Biochemist: The target is a GIN domain-containing protein from Coxiellaceae, possibly just one domain of it. The site is mostly strands and loops near its N-terminus.

Target sequence: MCVDARRLITETMDLYLEGSAWFAVHVNRKLNVRVAGNGEVVYFGNLALLNQYIFGKGKVEKGISEND

Starting design, a 94-residue minibinder: QFFFAYFKEEGRVYYAFALEEDGVPYLFVYMLPEDEEMPEMSEEEMREVRDRMREERENMSPEEMRELFREMMRERGFELEYDEEFMRRYFRVQ

Structure prediction before any mutation:
């Protein structure tokens, strides 16, 4: 399952991902993310603070900025 | 097959969860009304909500799960608003 939420421009986000989803998000200041399982989070925005906790084979990656 | 996310934007909290049934994805996004004094849910409370939803996952339809989440949040003092147009405008699911 793929969830693209890049159109929602957020300043802060706390994200908990369980399972095998792929999430794309836009966060301009602070992202706290926890990944349990094999999911992936791709973040966009000029992020000042990233806290990530990965409890499996998932990952959190910075996306390539496109004028989306 | 069960995904849970929440995010904040300057005093406004959104909750989302997603599930898949028979290869069909479902995403539900909820908003709390804007309120600078409303405390966010503790991690323990969120865990309780996630655990209950995981427990009921195989016993409920996606629409029943949507209502279960809304009711569990209401029991904890959070009156969530659900807006399909908001979800369709800002989220794409496949």
């Amino acid at each position: 399952m793929c969830v693209d939420a890049r159109r929602l421009i957020t300043e802060t986000m706390d994200l908990y991902l369980e399972g095998s989803a792929w999430f794309a998000v836009h966060v301009n200041r602070k992202l706290n993310v926890r990944v349990a399982g094999n999911g992936e989070v791709v973040y966009f925005g000029n992020l000042a603070l990233l806290n990530q906790y990965i409890f499996g084979k998932g990952k959190v990656e910075k996306g390539i900025s496109e004028n989306d | 097959q069960f995904f849970f996310a929440y995010f904040k934007e300057e005093g406004r909290v959104y909750y989302a969860f997603a599930l898949e049934e028979d290869g069909v994805p479902y995403l539900f996004v909820y908003m709390l009304p804007e309120d600078e004094e409303m405390p966010e849910m503790s991690e323990e409370e969120m865990r309780e909500v996630r655990d209950r939803m995981r427990e009921e996952r195989e016993n409920m339809s996606p629409e029943e799960m949507r209502e279960l989440f809304r009711e569990m949040m209401r029991e904890r003092g959070f009156e969530l608003e659900y807006d399909e147009e908001f979800m369709r405008r800002y989220f794409r699911v496949q």

Structural biologist: Every structure and outcome here is a computed view of the interface, not a laboratory result. Each step is compared with the baseline, the best design so far.

Biochemist: In the binder's first helix, R50 rests against target Y16. How does predicted binding shift with R50V?

Structural biologist: Downward, so R50 stays. Valine still meets Y16, but probably covers the ring less well than a long side chain does.

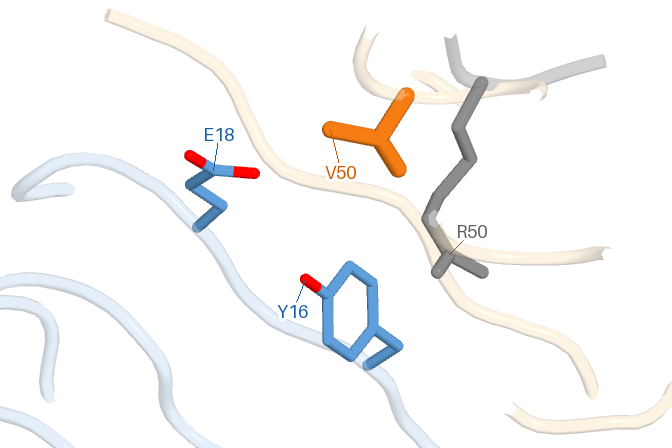
R50V beside target Y16 and E18, with the old side chain gray, the new one orange and target residues blue. Here and below, any dashes link polar atoms that lie close in one sampled model; the text follows the consensus of the predictions, so the two can differ.

Biochemist: Binder L19, in the second strand, only grazes target M1. Would predicted binding suffer with L19I?

Structural biologist: No, it holds steady, and the baseline stands. Isoleucine is similarly greasy and just as peripheral to M1.

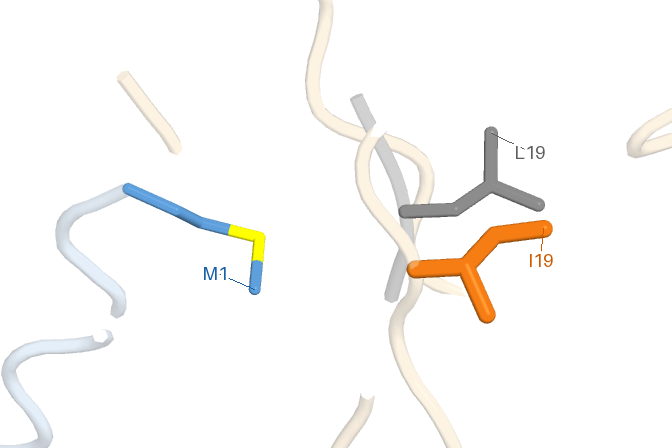
L19I with target M1.

Biochemist: F4, in the binder's first strand, brushes target Y16 and L17. Does F4Y tighten or loosen modelled binding?

Structural biologist: Seemingly neither, so F4 remains. Tyrosine lies against Y16 and forms a backbone hydrogen bond with it, but such a bond needs no particular side chain.

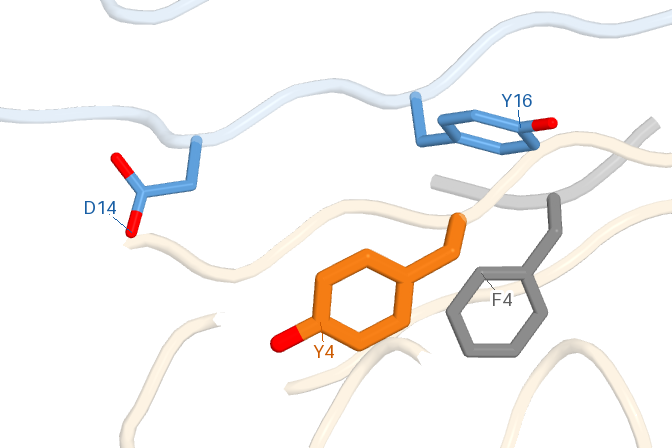
F4Y with target D14 and Y16.

Biochemist: V93, in the binder's last strand, sits against target M1 and V3. What shift is expected from V93A?

Structural biologist: A steep drop, and it is rejected. No reliable bound arrangement emerges. Valine favors strands and supplies nonpolar bulk, and alanine likely gives up both.

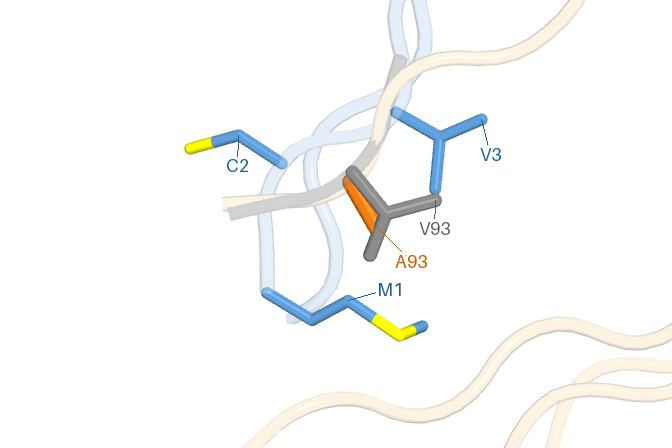
V93A with target M1, C2 and V3.

Biochemist: The binder's loop residue F91 contacts target A5 and L8. Would F91Y hurt predicted binding?

Structural biologist: Yes, so we keep phenylalanine. The model cannot place this variant with confidence. Perhaps the added hydroxyl is unwelcome among those nonpolar neighbors.

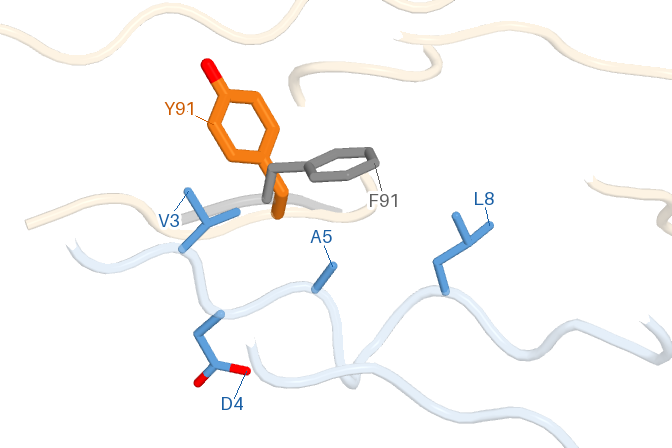
F91Y with target V3, D4, A5 and L8.

Biochemist: Binder Y6 touches and hydrogen-bonds to target D14, including backbone to backbone. Binder F7 meets target L8 and M13, while F91 meets A5 and L8. Is modelled binding tighter or looser with Y6A/F7V/F91Q?

Structural biologist: Much looser, by the look of it, and the set is dropped. The binding geometry becomes uncertain. Losing aromatic cover around L8 is a plausible cause, but no single substitution can be blamed.

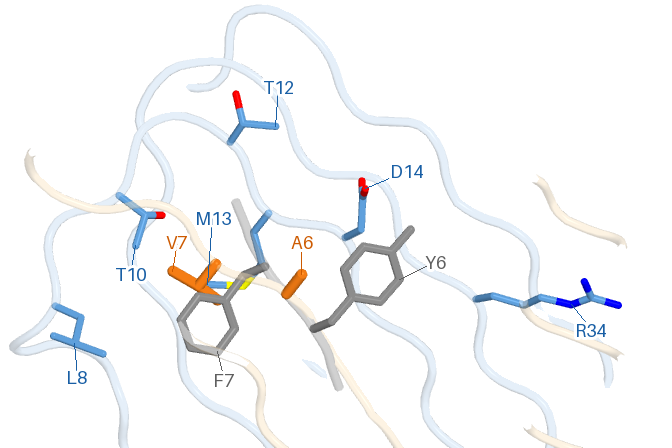
F7V and Y6A with target L8, T10, T12, M13, D14 and R34.

Biochemist: F86, in the binder's third helix, joins F91 at target L8. Binder R92 pairs its backbone with target D4 and lies near the like-charged R7. How does F86L/F91I/R92E shift the prediction?

Structural biologist: Downward, with no dependable placement, so the baseline stays. Glutamate should suit R7, but any benefit may be outweighed by losing the rings beside L8. The effects cannot be separated.

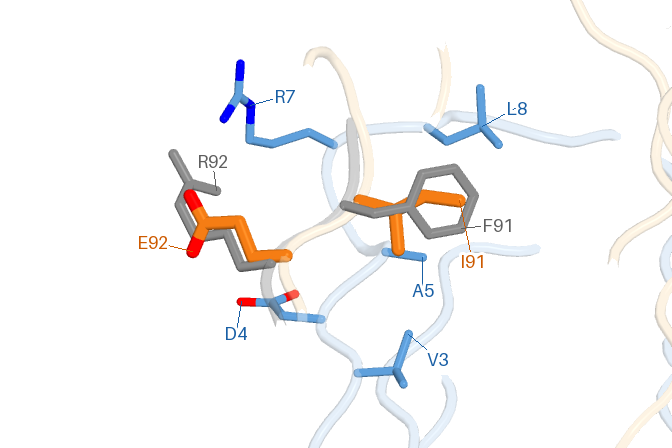
R92E and F91I with target V3, D4, A5, R7 and L8.

Biochemist: Back to binder R50, against target Y16. Would predicted binding suffer with R50Y?

Structural biologist: No, it holds about level, and R50 stays. Tyrosine contacts target E18 and G19 instead, while binder K8 loses its backbone bond to target T12. Considering valine too, reach may matter more here than charge.

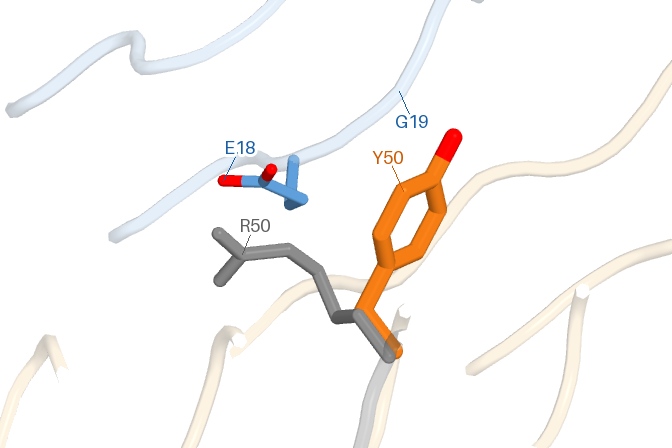
R50Y with target E18 and G19, the old binder laid onto the new pose.

Biochemist: E9, in the binder's first strand, scarcely reaches target I9, T10 and E11. Does E9R tighten or loosen predicted binding?

Structural biologist: It tightens it, and becomes the baseline. Arginine lies along target L8 and hydrogen-bonds to the backbone of I9. Binder F91 also gains target V3, while binder F3 loses target L17. Arginine's long stem and hydrogen-bond donors probably help, as may removing an acid near E11.

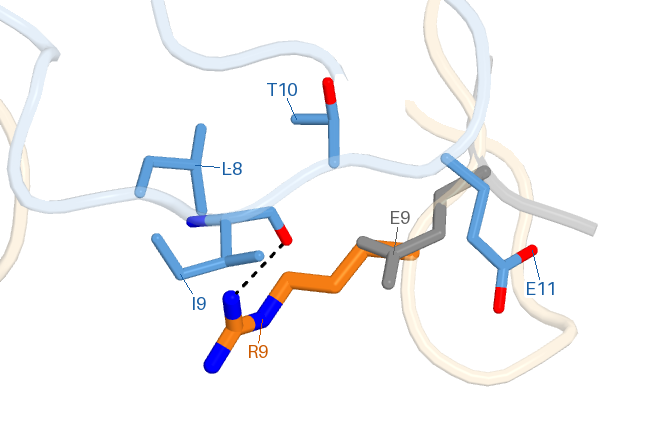
E9R with target L8, I9, T10 and E11.

Biochemist: Binder F4 now has a backbone bond to target Y16. Does F4V shift computed binding?

Structural biologist: Not appreciably, so F4 remains. The bond persists, and binder F3 regains target L17. The ring at position 4 appears dispensable.

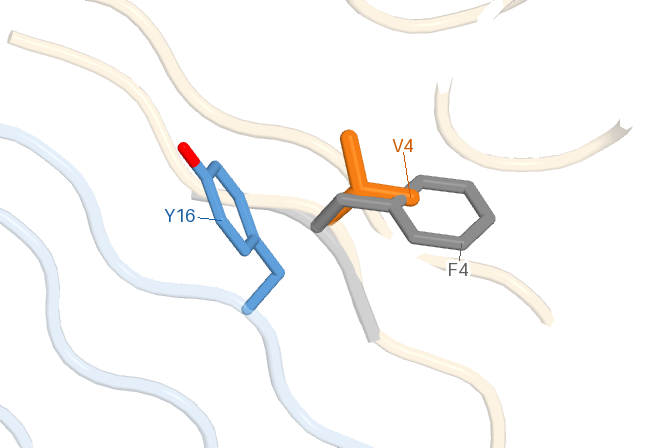
F4V with target Y16.

Biochemist: Binder Y6 leans on target D14, and their backbones pair. Would Y6E harm predicted binding?

Structural biologist: No, it actually improves, and we carry it forward. Only the backbone bond remains there, while binder F3 picks up target V3 and L17. The strand may settle better, but the contacts don't explain why an acid is favored near D14.

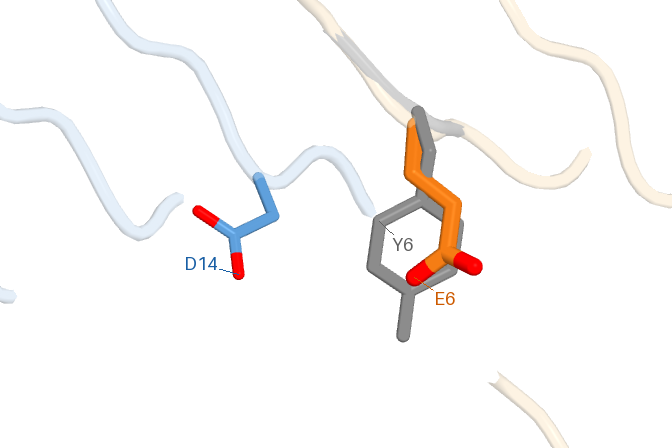
Y6E with target D14.

Biochemist: Binder K8 pairs its backbone with target E11 and T12. Y90, in the binder's third helix, touches target L8, and binder R92 bonds to target D4 near R7. Is modelled binding tightened or loosened by K8P/Y90L/R92E?

Structural biologist: Greatly loosened, with no convincing complex, so the set is discarded. Proline lacks the amide hydrogen used in strand pairing, making it a suspect, though the other substitutions may contribute.

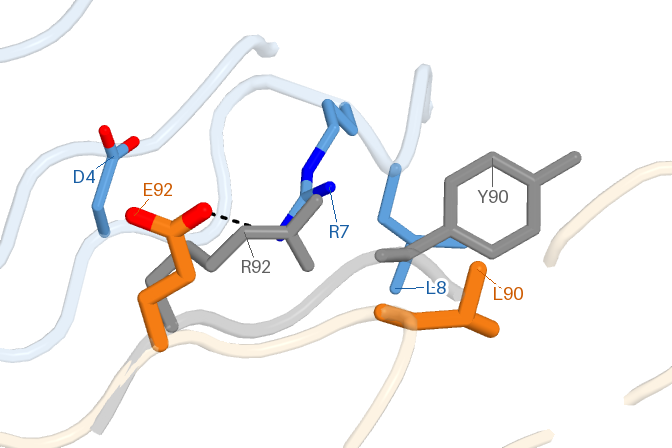
R92E and Y90L with target D4, R7 and L8.

Biochemist: F3, in the binder's first strand, contacts target V3, L15, L17 and F23. The binder's loop residue E36 and first-helix R57 have no lasting target contact. How does predicted binding shift with F3L/E36A/R57Y?

Structural biologist: Upward, and all three enter the baseline. Leucine keeps L15, L17 and F23 but lets go of V3. Y57 hydrogen-bonds to target E18, and A36 stays clear of the target. Either the new bond or leucine's fit could help, but neither is tested alone.

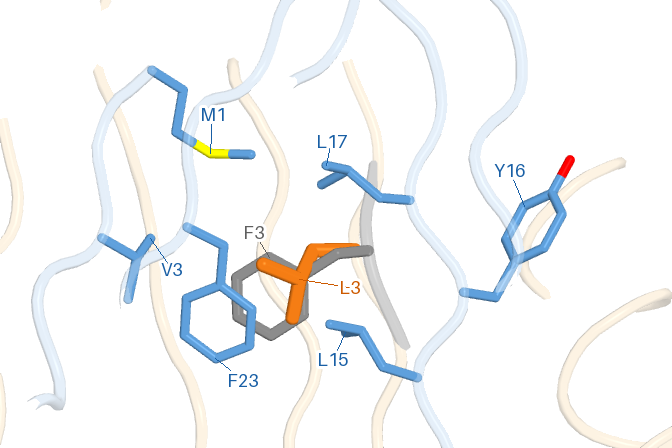
F3L with target M1, V3, L15, Y16, L17 and F23.

Biochemist: Binder E6 holds target D14 through the backbone. Would predicted binding suffer with E6K?

Structural biologist: Yes, so glutamate stays. The backbone bond survives, but binder M46 leaves D14, and binder R50 trades target Y16 for a salt bridge with E18, moving away from target R34. Binder E20 gains target M1. Simple charge pairing with D14 would favor lysine, so the disturbed helix contacts may matter more.

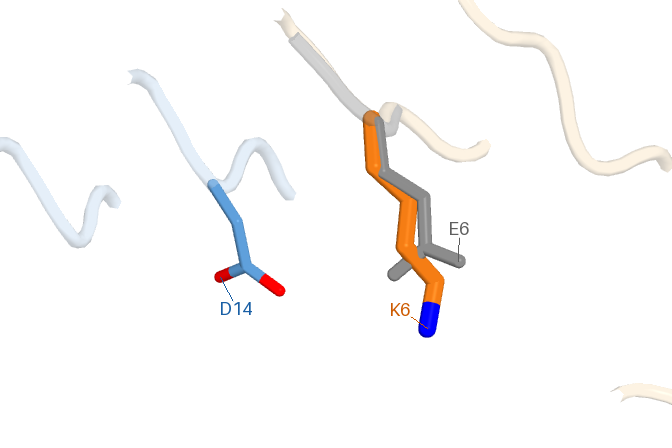
E6K with target D14.

Biochemist: Binder K8 has those backbone bonds to target E11 and T12. Does K8Y tighten or loosen modelled binding?

Structural biologist: It loosens it, and K8 is retained. The bonds persist, and binder A5 and E20 gain target M13 and M1, respectively. However, binder M46 and R54 lose target D14 and Y16, and binder E6 nears the like-charged D14. Lysine may also suit the acidic E11 better.

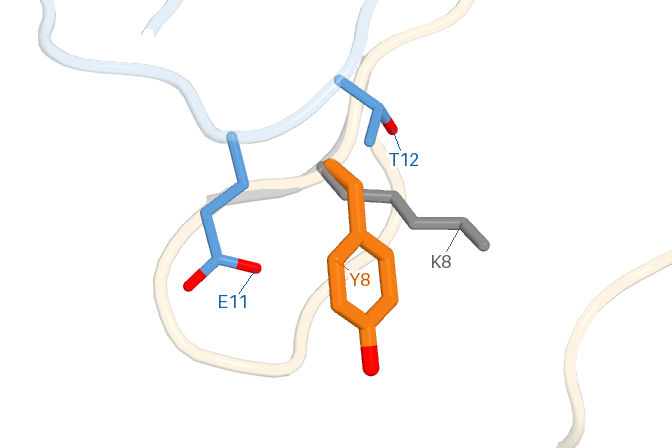
K8Y with target E11 and T12.

Biochemist: Binder Y90 now lies against target R7 and L8. What shift is predicted for Y90V?

Structural biologist: A downward one, so tyrosine stays. Valine keeps L8 but misses R7, even as binder E20 and F91 gain target M1 and V3. A broad ring probably spans R7 and L8 better.

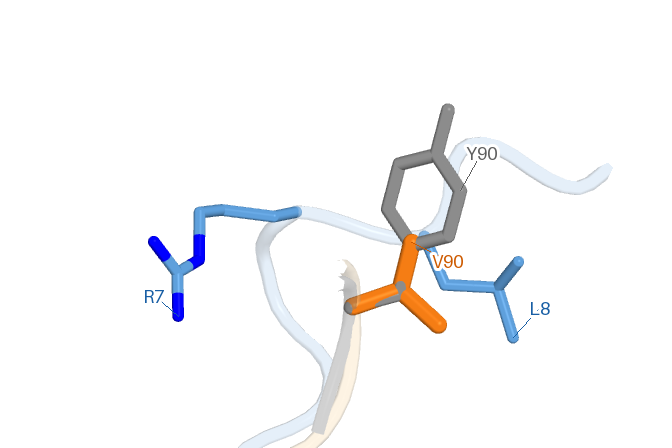
Y90V with target R7 and L8.

Biochemist: Binder F4 still pairs its backbone with target Y16. Would F4W weaken predicted binding?

Structural biologist: Yes, and F4 is kept. The bond remains, and binder E43 gains a salt bridge with target R34. But binder M46 and R50 lose target D14 and Y16, and binder E6 approaches D14. Since tyrosine and valine are tolerated, tryptophan may be too bulky and nudge the helix aside.

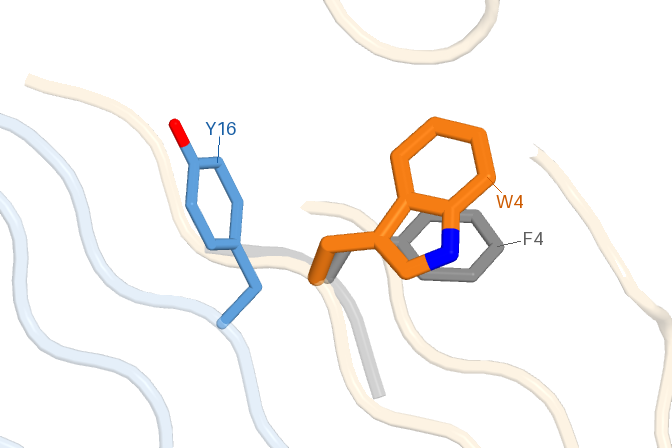
F4W with target Y16.

Biochemist: Which design comes out best overall?

Structural biologist: The one carrying F3L/Y6E/E9R/E36A/R57Y. It is predicted to bind far better than the start, with a confidently modelled interface.

Final sequence: QFLFAEFKREGRVYYAFALEEDGVPYLFVYMLPEDAEMPEMSEEEMREVRDRMREEYENMSPEEMRELFREMMRERGFELEYDEEFMRRYFRVQ

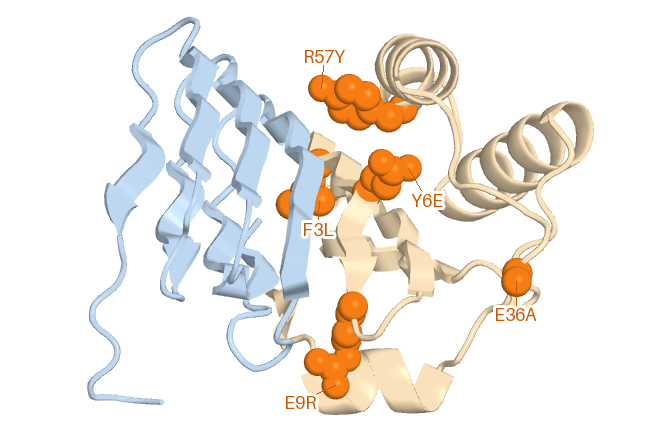
The whole final complex, with the target pale blue, the binder pale orange and side chains that differ from the start as orange spheres.

Biochemist: So what does this target want from a binder?

Structural biologist: The predictions favor backbone pairing along two binder strands. Binder F2, F4, E6 and K8 pair with target E18, Y16, D14 and E11 to T12, while binder R92 and Q94 pair with target D4 and C2.

They also favor nonpolar cover. Binder F7, F86, Y90 and F91 surround target L8, binder V93 meets target V3, and binder L3 meets target L15, L17 and F23.

Elsewhere on the binder, they favor arginine at 9 to reach the target's backbone, glutamate at 6, lysine at 8 and a long side chain at 50. Binder R54 and Y57 engage target E18, though their individual worth is untested.

They argue against shrinking binder positions 50, 90 or 93, adding a hydroxyl at 91, and placing tryptophan at 4, lysine at 6 or tyrosine at 8. Proline in the pairing strand and combined losses of rings around target L8 also look risky.